Fitting a helical minibinder to ribosomal protein uL10

The site on large ribosomal subunit protein uL10 from Verrucomicrobiota poses a problem of mixed chemistry. It is a long, mostly helical surface where leucines, valines and prolines lie among charged side chains. A partner has to cover the nonpolar stretches without stranding a charge or crowding its own backbone. The candidate here is a 64-residue minibinder made of two helices joined by a loop.

Target sequence: MNADKQLIIDGILERLNSSPFVIVTEYTGITVKQFSELRRRLRETGARCEVAKNSFVKRAFHAVNAPTEIDATLKGQNAIVTGESDICAAAKVLRDFAKESSKGAIRSGLLDGVFLSADDVRGLADLPPRPVLLAQLLGVLQAPGAKLVRTINEPGTALARVLKAKADKDAA

Starting binder: SERRREELLERAREILQELFIEQRKRFKEEYGGRASPIVESVFYRMLSEILDEAYEAFKEELDQ

Folding the sequences together gives this model.
């Protein structure tokens, strides 16, 4: 093995081992300006996007015993998206970017070692983001006629206050 | 008192459990049949994490 090639593969391995998820996305036809914008938007979610040669990515996936289904998805020009944060946020960015540019199809992913189809990744992008879910929970606690909250007690009121504080913090 | 603290914690757990059940029902109504088991498990994990955080914050408020 060429030492330079192994350094590249080892870098991919480090990212795979430190990230709970990977998304494989096509970047064929994306301009440098568009790719810079994609990187910026992913960075806001705590994710990173790196172009990598499919053979190196495949070697890295095999080294971590990734499901073999992902090998078939490594065709064409791909980038890998990794991060410590919310896979749903990263998937949403990729979905929105693909819709806006008409380029950059989601190919597949991994979550905690489990294979994700392109449809699975798109389904994750459709899940409500944390602020929306927090608002929905708060709405249930504070709804007029809510049985839970109408039993006047400190826990119900305190939980509503805590959820509101978390929602306000996330919106900042 | 210790007894009142335990009663309040139990009430909080009951409220959070009912929230989880209601949100699961809502999810199945909005996404049922179209969401794979993997997508469902991620949603339930997100929901559980939020509810656990709320519970821990509530406990901290009780302990001042």
């Amino acid at each position: 093995m060429n030492a330079d090639k192994q350094l590249i593969i080892d870098g991919i391995l480090e990212r795979l081992n430190s990230s709970p998820f990977v998304i494989v996305t096509e970047y064929t036809g994306i301009t440098v300006k568009q790719f810079s914008e994609l990187r910026r938007r992913l960075r806001e979610t705590g994710a990173r996007c790196e172009v990598a040669k499919n053979s190196f990515v495949k070697r890295a996936f095999h080294a971590v015993n990734a499901p073999t289904e992902i090998d078939a998805t490594l065709k064409g020009q791909n980038a890998i998206v990794t991060g410590e944060s919310d896979i749903c946020a990263a998937a949403k960015v990729l979905r929105d970017f693909a819709k806006e540019s008409s380029k950059g199809a989601i190919r597949s992913g991994l979550l905690d070692g489990v294979f994700l189809s392109a449809d699975d990744v798109r389904g994750l992008a459709d899940l409500p983001p944390r602020p929306v879910l927090l608002a929905q929970l708060l709405g249930v606690l504070q709804a007029p006629g809510a049985k839970l909250v109408r039993t006047i007690n400190e826990p119900g009121t305190a939980l509503a206050r805590v959820l509101k504080a978390k929602a306000d913090k996330d919106a900042a | 008192s210790e007894r009142r603290r335990e009663e309040l914690l139990e009430r909080a757990r009951e409220i959070l459990q009912e929230l989880f059940i209601e949100q699961r029902k809502r999810f199945k109504e909005e996404y049922g049949g179209r969401a794979s088991p993997i997508v469902e498990s991620v949603f339930y994990r997100m929901l559980s994490e939020i509810l656990d955080e709320a519970y821990e914050a509530f406990k901290e408020e009780l302990d001042q």

All structures and effects described here are computed, coming from comparisons of predicted complexes with no experimental measurement. Each round mutates the parent sequence, meaning the best design so far, and is judged against it. Residues numbered up to 64 belong to the binder, and all higher numbers belong to the target.

Round 1. The mutation is E to D at position 18, in the first helix, where the glutamate lies against the target's L148. Predicted affinity is essentially unchanged, and the parent sequence stays. Aspartate keeps the charge but is one methylene shorter and only grazes L148, so the original contact probably contributes little.

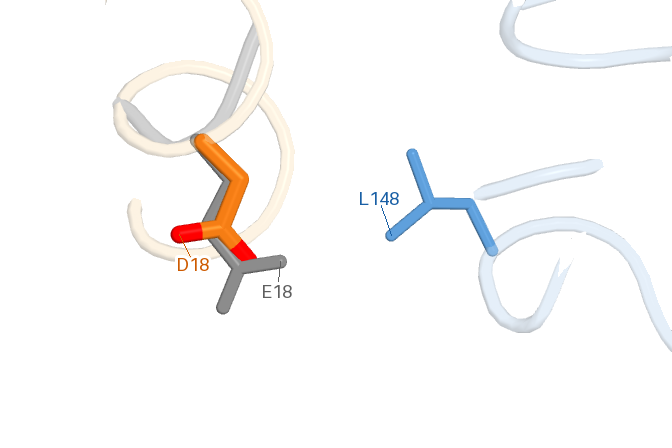
E to D at position 18 beside the target's L148, with the old side chain in gray, the new one in orange and target residues in blue. Dashes in these pictures mark polar contacts in a single prediction; some don't hold up in repeat predictions, and the text doesn't count them.

Round 2. Two mutations come together, R to Q at position 4 and L to P at position 47. R4, early in the first helix, forms a salt bridge with the target's E154, while L47, midway along the second, rests on L133 and L137. The predicted effect is strongly negative, and both are discarded. The model no longer places the binder with confidence, so there are no new contacts to read. Proline is the likelier culprit, since it lacks the amide hydrogen a helix needs and would distort a stretch that faces the target, but the two mutations are not tested apart.

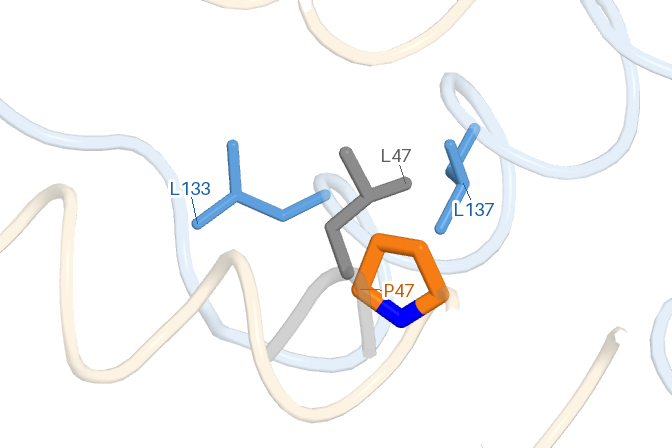
L to P at position 47, shown with the target's L133 and L137.

Round 3. Next is A to L at position 12, where the first helix's alanine only just reaches the target's P155 and L159. The predicted effect is neutral, so alanine stays. Leucine makes proper contact with L159, but the binder's I15 loses its own contact there and the salt bridge from R4 to E154 disappears. The added bulk seems to trade one interaction for others.

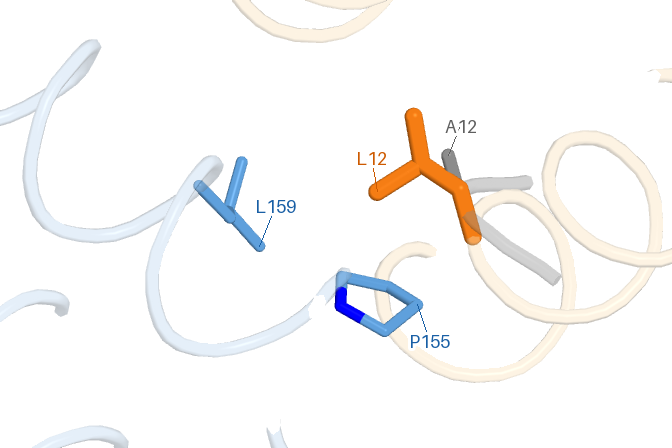
A to L at position 12, shown with the target's P155 and L159.

Round 4. The mutation is M to I at position 46, in the second helix, where methionine brushes the target's C88, L127 and P128. Predicted affinity hardly moves, and the parent sequence is retained. Isoleucine is similarly distant from C88 and L133. Elsewhere the binder's E22, I38 and L51 pick up contacts with V140, V114 and L137, respectively, but these bring no evident benefit.

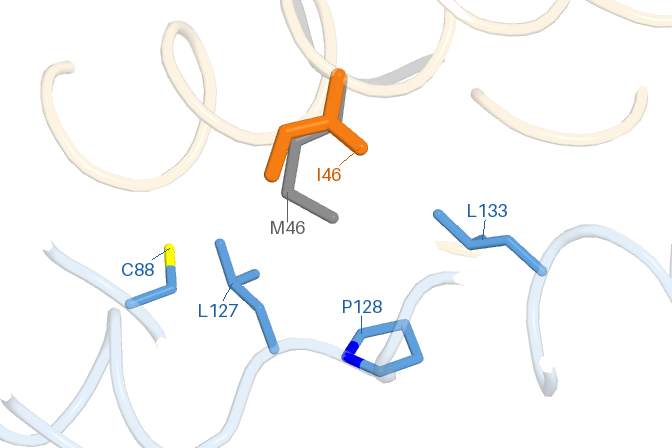
M to I at position 46, shown with the target's C88, L127, P128 and L133.

Round 5. Near the end of the second helix, the mutation is E to M at position 61, replacing a glutamate that pairs with the target's R161. There is no appreciable predicted effect, and it is not adopted. Methionine gives up the salt bridge and leans on A158. Either that nonpolar contact compensates, or the ion pair is worth little, as is common where water competes for the charges.

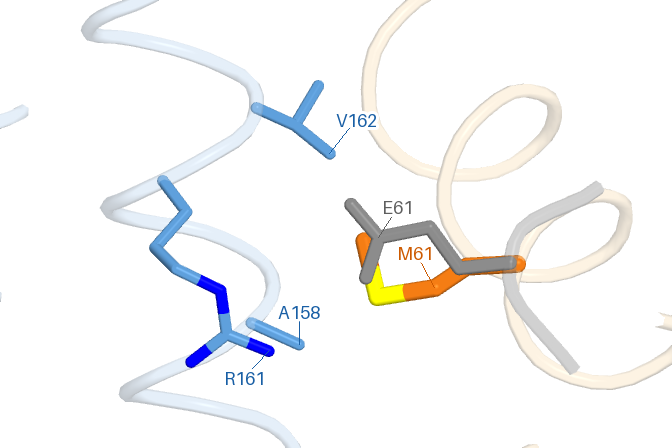
E to M at position 61, shown with the target's A158, R161 and V162.

Round 6. This round combines E to L at position 53 with E to A at position 61. In the second helix, E53 forms salt bridges with the target's R130 and K166 and also lies along the K166 side chain, while E61 pairs with R161. Predicted affinity is lower, and the pair is dropped. L53 still touches K166 but cannot balance its charge, and A61 only skims I152, E154 and L159. The whole binder shifts, with its first helix losing contacts at E154 and P155 and finding others at K147 and T151. Since round 5 tolerates losing the charge at 61, suspicion falls on position 53, although alanine at 61 or the combined loss could also be responsible.

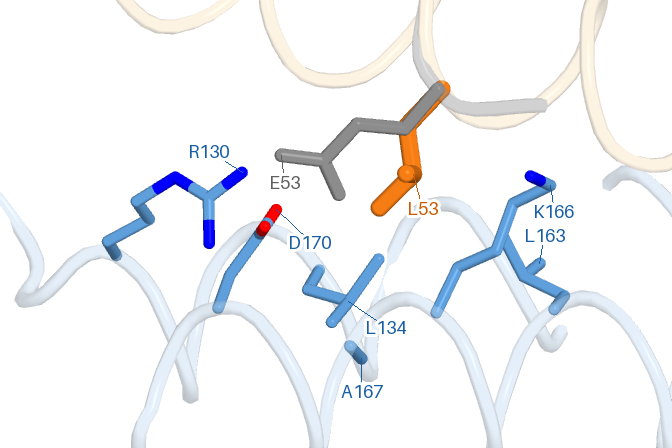
E to L at position 53, with the old binder laid onto the new pose, among the target's R130, L134, L163, K166, A167 and D170.

Round 7. The mutations are L to N at position 8 and F to W at position 58. Although on different helices, both original residues touch the target's P155, and F58 also covers A158 and L159. Predicted affinity stays level, so neither is kept. N8 and W58 reach the same partners as before, while the binder's L51 gains L137 and its R26 loses Q136. The larger ring apparently fits without finding new surface, though opposing effects of the two mutations could be cancelling.

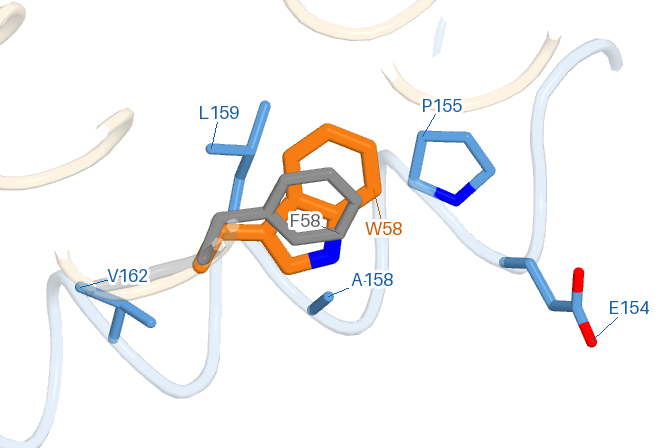
F to W at position 58, shown with the target's E154, P155, A158, L159 and V162.

Round 8. At the end of the first helix comes Y to F at position 31. The tyrosine makes a hydrogen bond to the backbone of the target's D126. The predicted effect is negligible, and tyrosine remains. Without the hydroxyl, the ring keeps only a glancing contact with D126. The binder's R11 and I15 now reach I152, and R26 leaves Q136. The hydrogen bond looks dispensable, perhaps because water serves that backbone equally well.

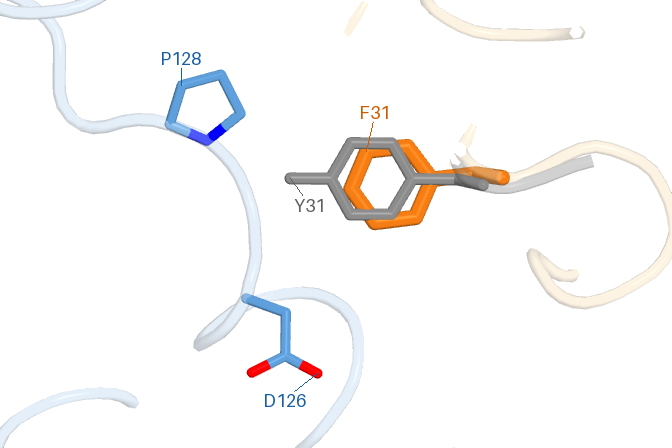
Y to F at position 31, shown with the target's D126 and P128.

Round 9. The mutation is M to E at position 46, the methionine that sits loosely by the target's C88, L127 and P128. Predicted affinity is comparable to that of the parent sequence, which stands. Glutamate lies against L133, and the binder's I38 and L51 gain V114 and L137, as in round 4. A position that accepts both a branched hydrocarbon and an acid is probably not tightly buried.

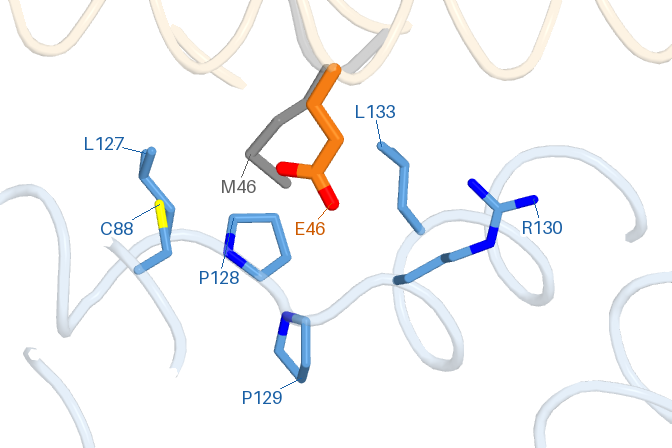
M to E at position 46, shown with the target's C88, L127, P128, P129, R130 and L133.

Round 10. Here E to W at position 18 accompanies F to Y at position 43. E18 touches the target's L148, and F43, in the second helix, sits against L127, P128 and L133. The predicted effect is positive, and this double mutant becomes the parent sequence. W18 spreads over V140, L141, A146 and V149, while Y43 keeps the phenylalanine's partners. The binder's I15, E22 and Q23 gain V149, V140 and L133, respectively, and F27 loses L127. Covering nonpolar surface with an indole is an appealing explanation, but this round cannot separate it from the effect of the new hydroxyl.

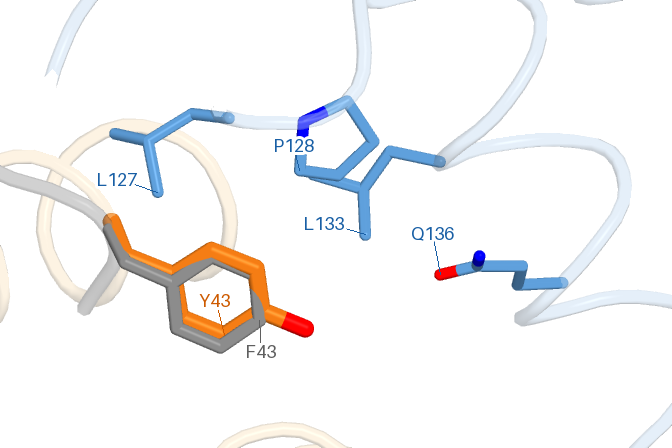
F to Y at position 43, shown with the target's L127, P128, L133 and Q136.

Round 11. At the start of the second helix, the mutation is I to K at position 38. Isoleucine here contacts the target's V114, L116 and D120. The predicted effect is neutral, and lysine is not carried forward. It preserves those contacts and adds a salt bridge with D120 and a hydrogen bond to the F115 backbone. Its methylenes can evidently stand in for isoleucine, while the new polar bonds may only repay the cost of taking its charge partly out of water.

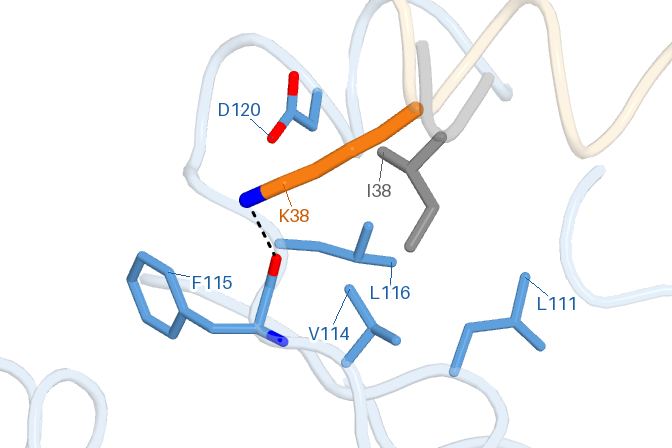
I to K at position 38, shown with the target's L111, V114, F115, L116 and D120.

Round 12. The mutations are W to E at position 18 and Y to H at position 31. W18 covers the target's V140, L141, A146 and V149, and Y31 bonds to the D126 backbone. Predicted affinity shows no real change, leaving the parent sequence in place. E18 returns to L148, the binder's I15 moves from V149 to L148, and H31 finds no lasting partner. L19 and R26 gain contacts with L137 and V140, though R26 loses Q136. That the indole can go so cheaply weakens the case that it alone explains round 10.

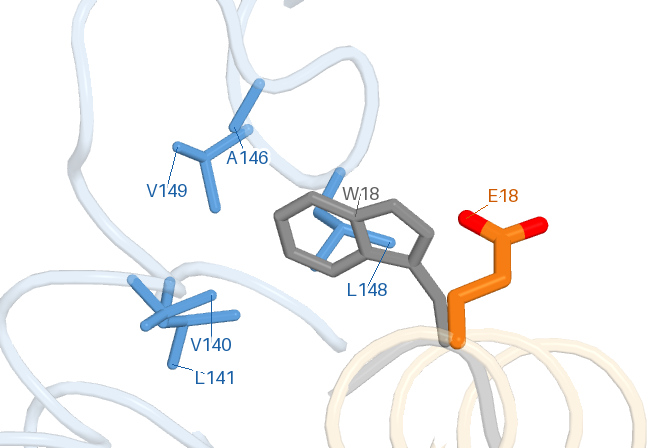
W to E at position 18, shown with the target's V140, L141, A146, L148 and V149.

Round 13. In the second helix, the mutation is R to K at position 45, where arginine forms a salt bridge with the target's D112. Predicted affinity is neither clearly higher nor lower, and arginine stays. The shorter lysine keeps the charge but does not settle against the target. This ion pair with a loop residue thus seems to add little.

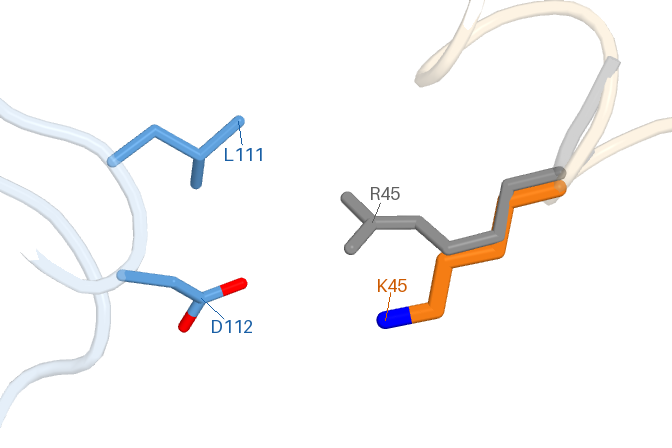
R to K at position 45, shown with the target's L111 and D112.

Round 14. This round pairs W to I at position 18 with I to V at position 38. The tryptophan lies across the target's V140, L141, A146 and V149, and the isoleucine meets V114, L116 and D120. The predicted effect is again negligible, and neither is retained. I18 contacts L148, the binder's I15 again swaps V149 for L148, and V38 keeps L116 and D120 while falling short of V114. Both tryptophan replacements hold their level with Y43 present. That hints at a role for the tyrosine, though it is never isolated and its contacts offer no explanation.

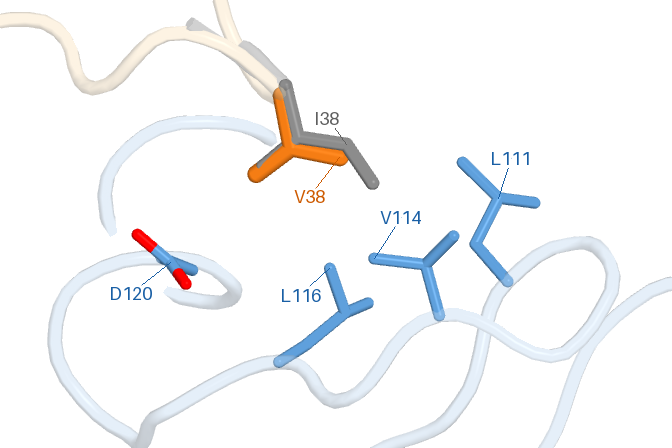
I to V at position 38, shown with the target's L111, V114, L116 and D120.

Round 15. The mutations are R to K at position 26 and L to F at position 47. R26, in the first helix, lies along the target's Q136, and L47 touches L137. The predicted effect is negative, so both are set aside. K26 only brushes Q136 and V140, whereas F47 contacts both L133 and L137. A rigid ring may fit poorly between those leucines, or the shorter lysine may cover too little. R26 loses Q136 without penalty in other rounds, which points tentatively to position 47.

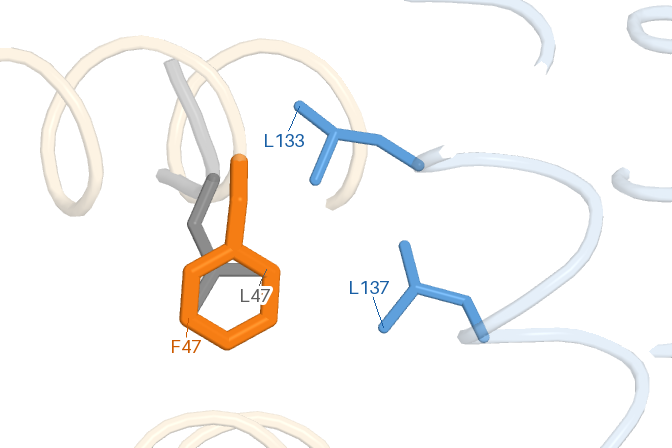
L to F at position 47, shown with the target's L133 and L137.

Round 16. The mutation is Q to M at position 23, in the first helix. Glutamine rests against the target's L133 and L137 and makes a hydrogen bond to Q136. Predicted affinity is higher, and the mutant becomes the parent sequence. Methionine lies against Q136 and L137 without that bond. Around it, the binder's L19 and F27 regain L137 and L127, and R26 moves from Q136 to V140. The gain belongs to this single mutation, probably because a flexible, nonpolar side chain of similar size suits a leucine-rich surface better than an amide does.

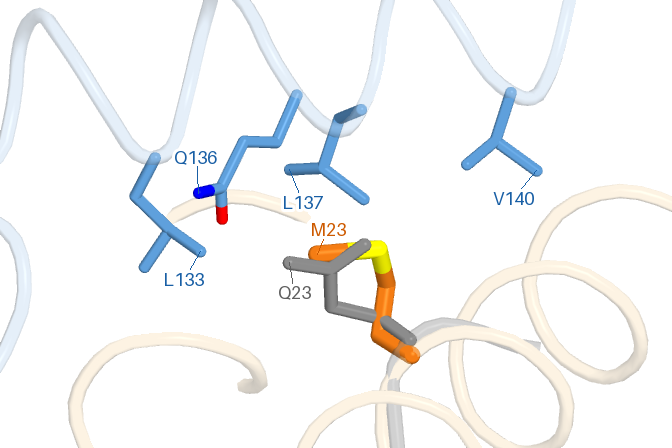
Q to M at position 23, shown with the target's L133, Q136, L137 and V140.

Round 17. Now L to K at position 19 joins S to Q at position 36. L19, in the first helix, nestles against the target's L137, V140 and L141, while S36, in the loop, makes a hydrogen bond to D120. Predicted affinity is much lower, and both are rejected. K19 keeps V140 and L141 and bonds to the V140 backbone, but loses L137. Q36 bonds to the backbone of D119. The binder's W18 loses V140 and A146, and R26 loses V140, although A54 gains L163. A charge intruding on this nonpolar patch is the most plausible cause, with a possible contribution from the altered loop.

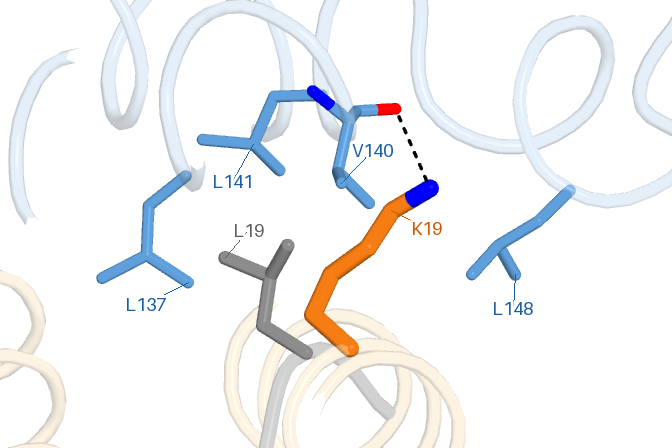
L to K at position 19, shown with the target's L137, V140, L141 and L148.

Round 18. The mutations are L to I at position 8 and L to I at position 19. L8 touches the target's P155, and L19 spans L137, V140 and L141. The predicted effect is negative, and the leucines stay. I8 no longer holds a contact with the target, and I19 retains only L141. Isoleucine is as nonpolar as leucine but branches closer to the backbone, so shape is the likely problem. Round 7's tolerance of asparagine at 8 points toward position 19, though N8 does keep the P155 contact and neither mutation here is tested alone.

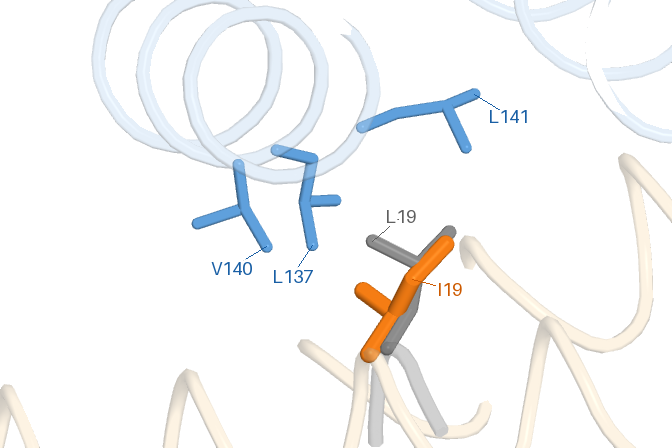
L to I at position 19, shown with the target's L137, V140 and L141.

The best design overall is the one from round 16, carrying E to W at position 18, Q to M at position 23 and F to Y at position 43. Its predicted affinity is much higher than that of the starting binder, and its interface is modelled with confidence.

Final binder: SERRREELLERAREILQWLFIEMRKRFKEEYGGRASPIVESVYYRMLSEILDEAYEAFKEELDQ

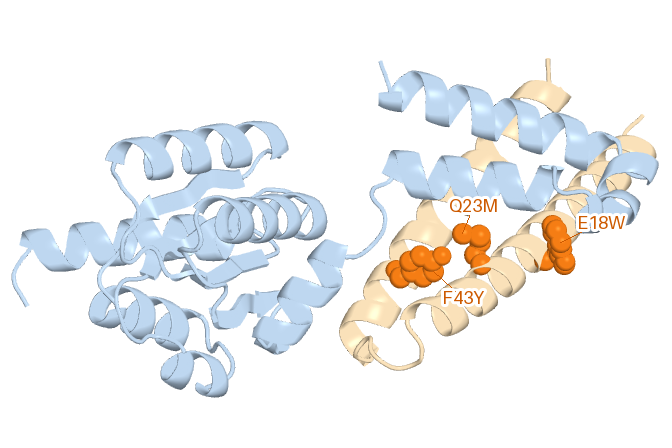
The whole final complex, with the target in pale blue, the binder in pale orange and the side chains that differ from the start as orange spheres.

For this target, the predictions favor well-fitted nonpolar side chains over the patch formed by its L133, L137, V140 and L141. On the binder, that means methionine at 23, which has the clearest evidence, and leucines at 19 and 47, whose importance is inferred from paired mutations. W18 and Y43 are favored as a pair, although position 18 also accepts smaller residues. In the model, the binder's V39, V42 and Y43 gather around the target's L127, I50 lies against L133, L134 and L137, and I15 and F58 cover P155 and L159. Most of those positions go untested.

Among the charges, an acid at binder position 53, facing the target's R130 and K166, seems most worth keeping. The polar bonds from positions 31, 45 and 61 appear individually dispensable, and positions 38 and 46 tolerate varied chemistry. With the caveat that each comes from a double mutant, the predictions argue against proline or an aromatic ring at 47, a charge or early branching at 19, and removing the acids at 53 and 61 together.